User: Here is the target, a phage-related protein from Pseudomonadota: MPIVWLEYRDDDQGFAIVTYETVSRDGEPFEALIRKRSYLPNPVTRFCTIDLKIRVIHKYLRLVGCSTEETPVDMMTGIRADEPRRVTKIRHRKTTTESKHATMVMPLADAGVGVQQIGEFWKAQPFDLELPTINGRTLEGNCDLCFLKGAKQVYSIIASDRSKADWWARMERTATQSSAATTDGALFRFDRPSYQQMLDYSDTQFDMFADHDEAIACFCGD

And the starting 83-residue minibinder: QEPPPFLLIFIPDSHFGGDFFDAFFVLVRRKDAPESDFPRSLTRESFRQLNREFLSRRFLFELLFFLRPVSGNDEAILDLFFQ

Where do they meet?

Model: Binder strand 1 pairs with the target's N-terminal strand, strand 2 runs along target P72 to M76, and helix 3 covers a hydrophobic patch around target L108, F121 and W122. Every structure and every gain, loss or tie here is a computed estimate, not a measurement.

User: The first design is D19I/V26F/S46T/L60Q. D19 grazes target D144, V26 meets I57 and M75, S46 hydrogen-bonds to M1, and L60 touches W122. Claim: it binds about as well as the parent sequence. True or false?

Model: False; predicted binding is far worse. No reliable pose emerges, so crowding by the larger F26 is only a guess.

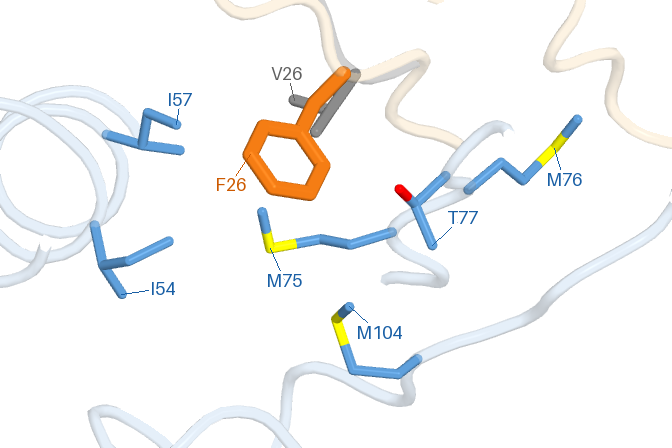
V26F near target I57 and M75, with the old side chain gray, the new orange and target residues blue. Here and below, any dashes link polar atoms that lie close in one sampled model; the text counts only contacts that most of the models share.

User: In S14R/F24D/F54R, S14 starts against target S24 and P29, F24 against K53 and I57, and F54 against W5, Y20 and V23. True or false: this costs binding.

Model: False; predicted binding is retained. The pose shifts, R14 reaches target G27, and R54 keeps Y20. D24 forms a salt bridge with target K53, perhaps offsetting lost hydrophobic contact.

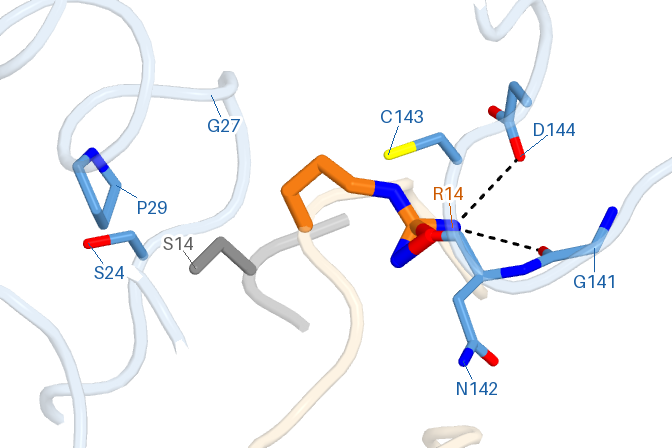
S14R near target S24, G27 and P29.

User: Is R30L/F54W/F66T a poorer binder? R30 rests on target T71, F54 by W5 and Y20, and F66 on M76, T77 and P107.

Model: Yes, it is predicted to be poorer. W54 adds target R25, but L30 and T66 only skim the surface, which may outweigh that.

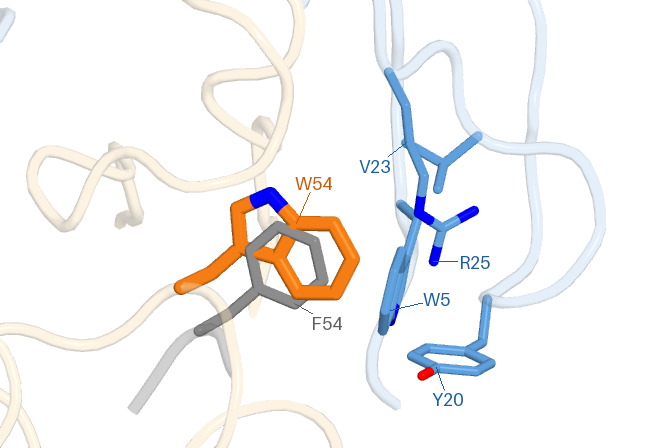
F54W near target W5, Y20, V23 and R25.

User: Would you expect F10E/P12Y/F16M/Q49Y to loosen the hold? F10 lies against target W5, P12 against E7 and V23, F16 against W167 and W168, and Q49 brushes I3.

Model: Yes, the predicted hold loosens greatly, leaving no trustworthy pose. A charge in the hydrophobic strand pairing is one possible cause.

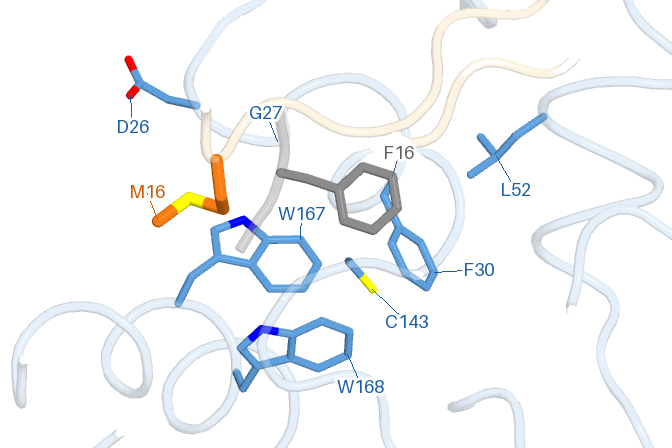
F16M near target F30, W167 and W168, with the variant overlaid on the earlier pose.

User: Would F16T/F20K/D74L strengthen the grip? F16 sits by those target tryptophans, F20 has no lasting contact, and binder D74 grazes target F121.

Model: Yes, it strengthens predicted binding and becomes the parent sequence. L74 meets target Q125, T16 makes little contact, and K20 nothing steady. Removing a charge beside an aromatic patch may help, but no replacement is isolated.

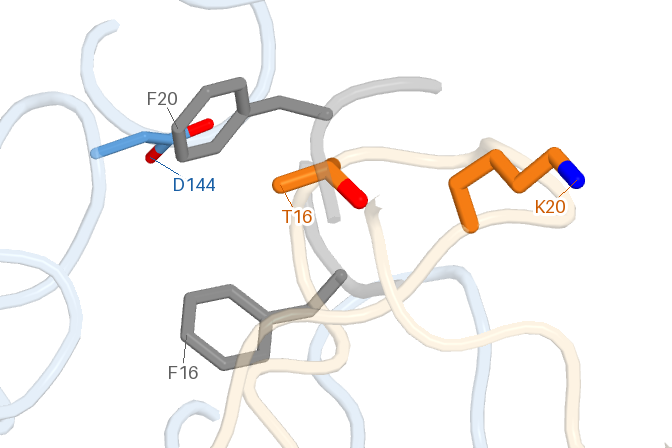
F16T/F20K near target D144, with the old binder overlaid on the new pose.

User: L8 pairs with target P2 and V4 and touches M1 and I3, L42 brushes M1, and R58 meets T138. What's the effect of L8F/L42Q/R58Y?

Model: Negative, as predicted. Q42 meets target M1 and Y58 meets L131, but F8 loses M1. The pose shifts and other strand 1 contacts slip, suggesting the ring fits poorly.

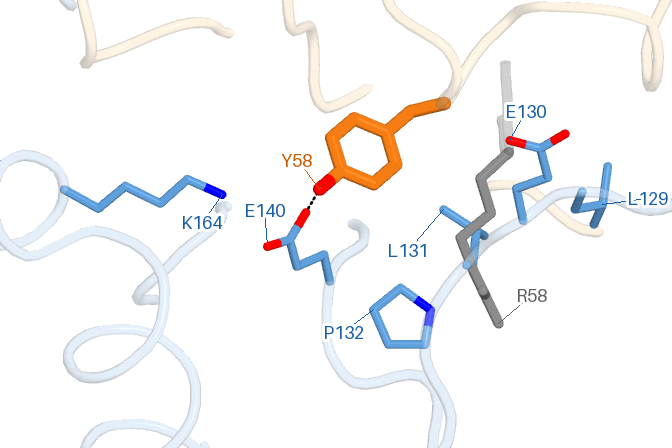
R58Y near target L131 and P132, with the old binder overlaid on the new pose.

User: In F10L/R68W, F10 touches target I3 and W5, and R68 touches F121. Claim: this design and the parent sequence bind about equally. True or false?

Model: False; it is predicted to bind better and becomes the parent sequence. L10 keeps the strand hydrogen bonds and target W5. W68 stays on target F121, where an aromatic ring plausibly suits better than a charge, though either replacement could be responsible.

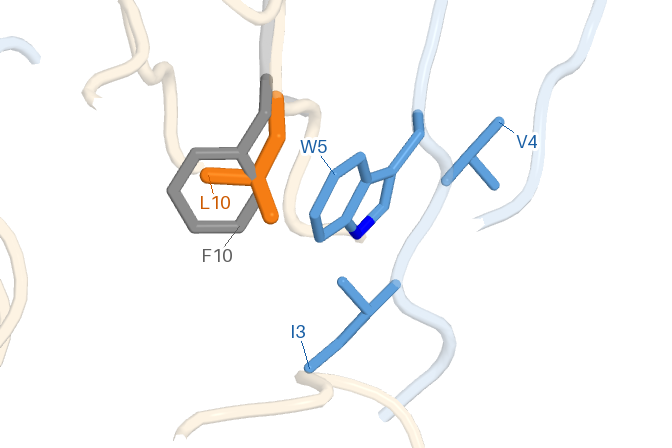
F10L near target I3, V4 and W5.

User: F61 now touches target W122 and L129, while L78 has no steady partner. True or false: F61E/L78E costs binding.

Model: True, predicted binding drops. E61 keeps target W122 but loses L129, and E78 meets F127. Both put carboxylates against hydrophobic surface, which is probably unfavorable.

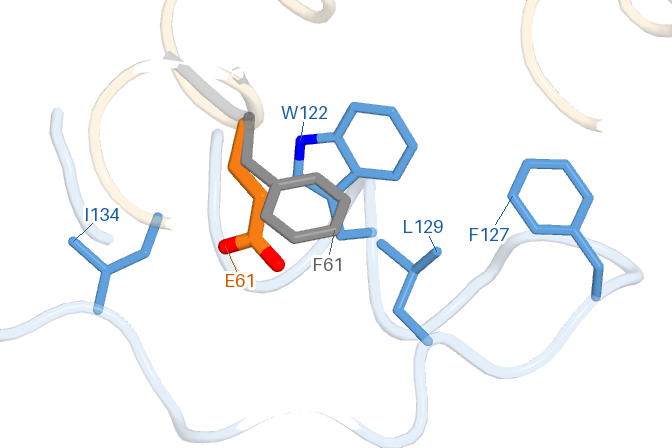
F61E near target W122, F127 and L129.

User: Is L27A/F61E a poorer binder? F61 starts as before, and L27 pairs with target M76.

Model: Yes, poorer by prediction. A27 keeps its backbone bond and contact with target M76, while E61 again loses L129. That shared glutamate is the suspect, though it never appears alone.

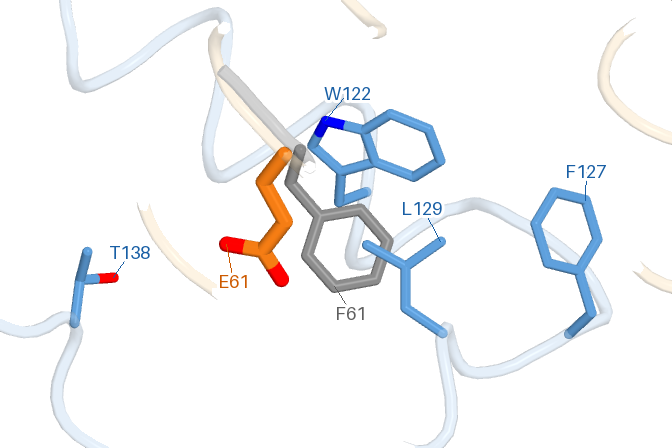
F61E near target W122, L129 and T138.

User: Would H15L/F21I/E53D/P69F loosen the hold? H15 touches target W167 and W168, F21 touches Y20, V23 and R25, E53 nothing steadily, and P69 only L108.

Model: No, it tightens the predicted hold and becomes the parent sequence. L15 keeps both tryptophans, while I21 and D53 make little contact. F69 spreads over target P107, L108, A111 and V113, and filling that hydrophobic patch is the likeliest contribution.

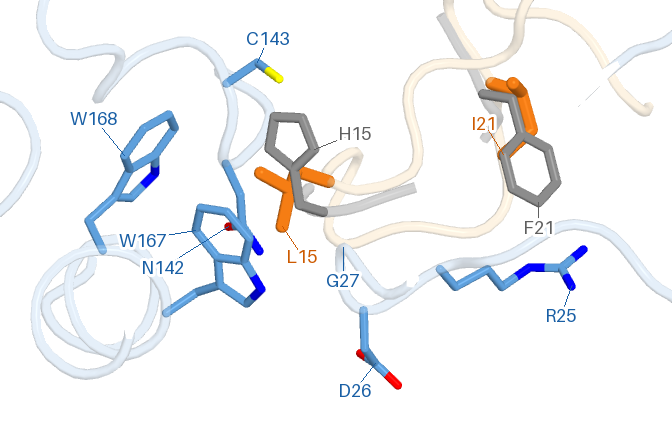
H15L/F21I near target R25, W167 and W168.

User: Would V26E/F66I/F69M strengthen the grip? V26 meets target I57 and M75, F66 spans M76 to G78 plus P107 and L108, and F69 covers the patch just described.

Model: No, the predicted grip is far weaker. I66 keeps only target L108, and M69 only P107. E26 holds its contacts but brings charge among hydrophobic side chains, probably adding to the cost.

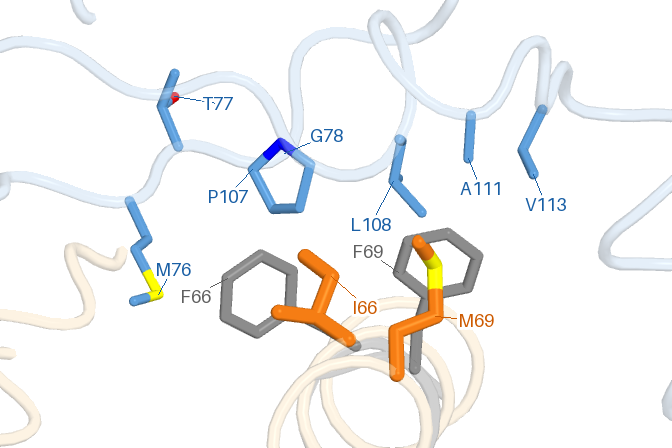
F66I/F69M near target M76, P107 and L108.

User: R29 forms a salt bridge with target D74 and touches M76, R30 rests on T71, and Q49 hydrogen-bonds to I3's backbone. What's the effect of R29N/R30V/Q49V?

Model: Strongly negative, in the prediction. N29 keeps only its backbone bond, V30 grazes target C66, and V49 trades its hydrogen bond for contact with Y20. The lost polar links may explain it.

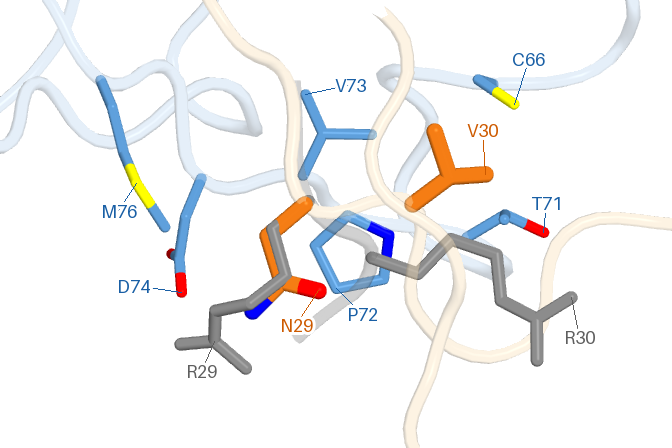
R29N/R30V near target T71, D74 and M76.

User: In L15N/F65I, L15 touches target G27, W167 and W168, and F65 lies among L108, V113, I118, F121 and W122. Claim: it matches the parent sequence. True or false?

Model: True, predicted binding is about equal. N15 keeps target W167, and I65 keeps L108, I118 and W122, apparently enough hydrophobic contact.

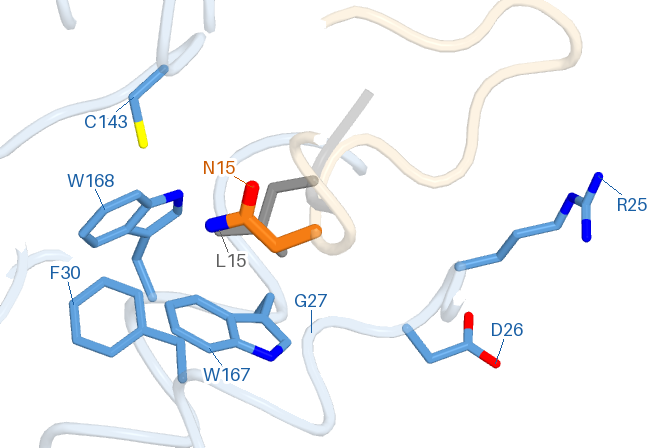
L15N near target G27, W167 and W168.

User: S14 makes backbone bonds with target D26 and G27, and A23 brushes W5. True or false: S14T/A23M costs binding.

Model: False; predicted binding is retained. T14 keeps those bonds and adds target E7, while M23 settles against W5. The extra contacts bring no evident gain.

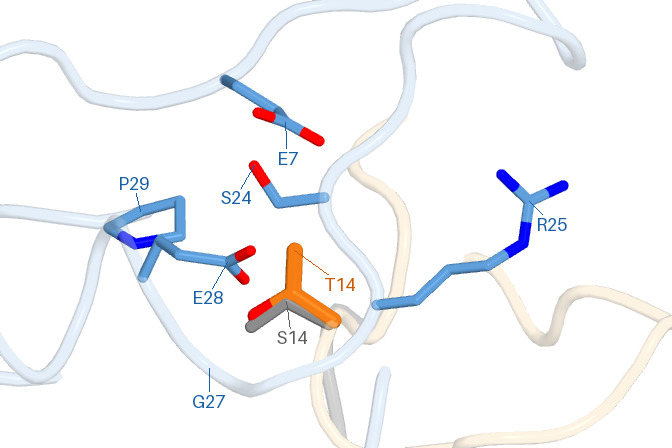
S14T near target E7, S24 and P29.

User: Is S14E/F38S/R57K/F69L a poorer binder? S14 and F69 start as before, F38 touches target M1, and R57 forms a salt bridge with E130.

Model: Yes, it is computed to be poorer. E14 adds a hydrogen bond to target F30, but S38 loses M1, K57 the salt bridge, and L69 loses V113. Those losses may add up.

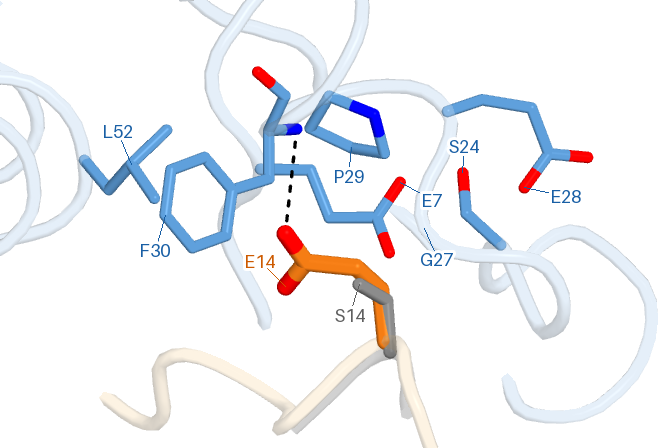
S14E near target S24, P29 and F30.

User: Would L8P/F38H/L42D loosen the hold? L8 pairs with target P2 and V4, F38 touches M1, and L42 skims it.

Model: Yes, the modelled hold loosens. P8 loses the bond to target P2, as expected of a residue without a backbone NH. H38 also leaves M1, while D42 still skims it.

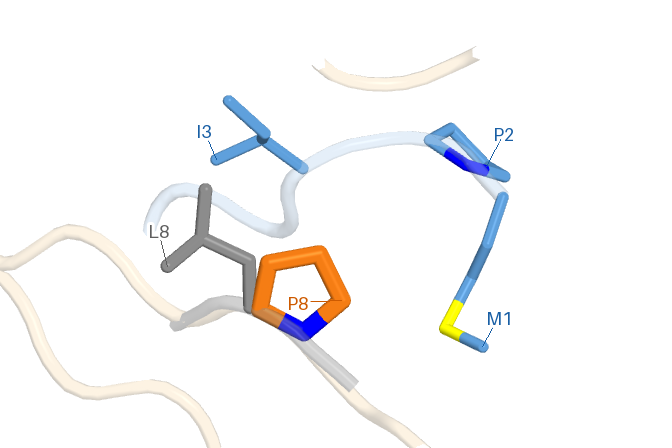
L8P near target M1, P2 and I3.

User: Would L10W/F65W strengthen the grip? L10 touches target I3 and W5, and F65 sits between L108 and W122.

Model: No, it greatly weakens the predicted grip. W10 loses target I3, but W65 keeps every partner. The contacts explain little; tryptophan may be too bulky at one or both positions.

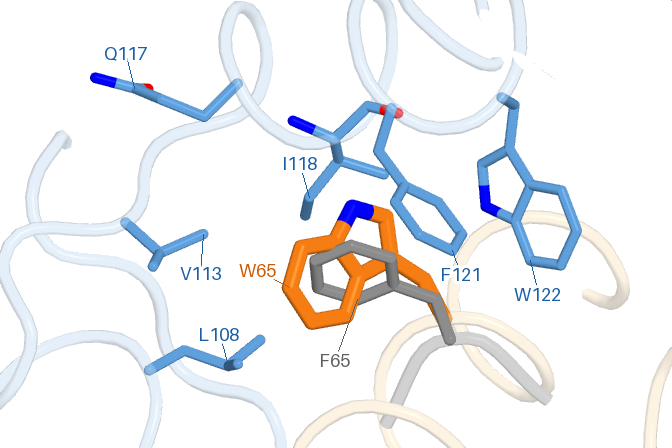
F65W near target L108, I118, F121 and W122.

User: L7 touches target P2 and Y60, F61 touches L129, L131 and P132, and E75 has no steady partner. What's the effect of L7I/F61R/E75D?

Model: Neutral, by prediction. I7 keeps target Y60, D75 stays uninvolved, and R61 lies along W122, L131 and T133. Arginine's long chain may substitute for the ring where glutamate cannot.

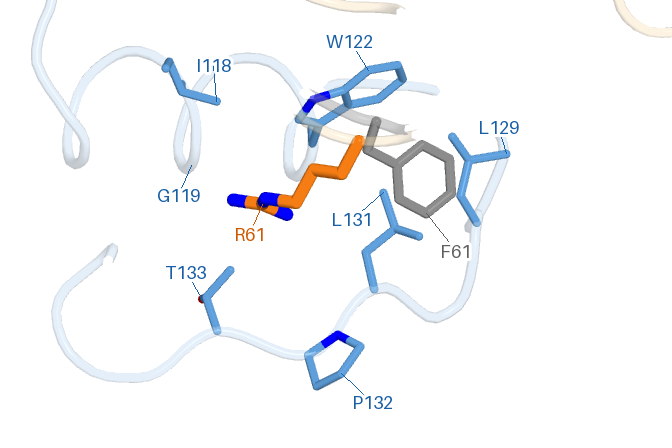
F61R near target W122, L131 and T133.

User: Which design is best overall?

Model: The one combining F16T/F20K/D74L, F10L/R68W and H15L/F21I/E53D/P69F, predicted to bind far better than the start, with a confidently modelled interface: QEPPPFLLILIPDSLTGGDKIDAFFVLVRRKDAPESDFPRSLTRESFRQLNRDFLSRRFLFELLFFLWFVSGNLEAILDLFFQ

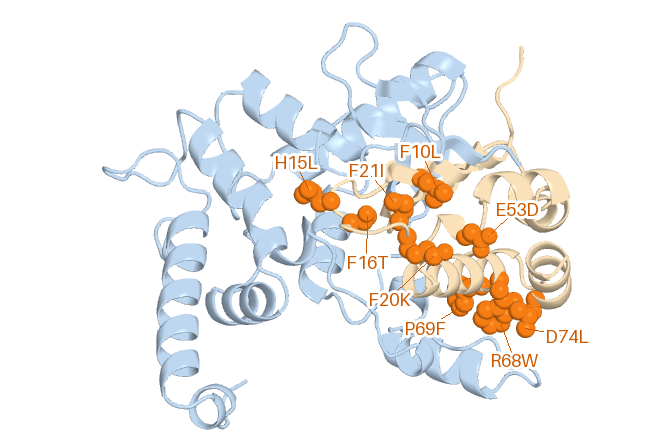
The final complex, with the target pale blue, the binder pale orange and changed side chains as orange spheres.

User: What does this target want from a binder?

Model: The replacements come in groups, so individual roles are inferred. The predictions favor intact strand pairing with modest hydrophobic side chains: leucine at binder positions 8 and 10, and valine at 26. They also favor keeping binder R29 against target D74, along with R30.

On helix 3, they favor phenylalanine at 66 and 69 over target P107 and L108, phenylalanine or isoleucine at 65, and tryptophan at 68 beside target F121, with leucine nearby at 74. Binder positions 15 and 24 appear to tolerate polar residues.

They argue against proline or phenylalanine at 8, tryptophan at 10 or 65, phenylalanine at 26, glutamate at 10, 26 or 61, and shrinking the rings at 66 and 69.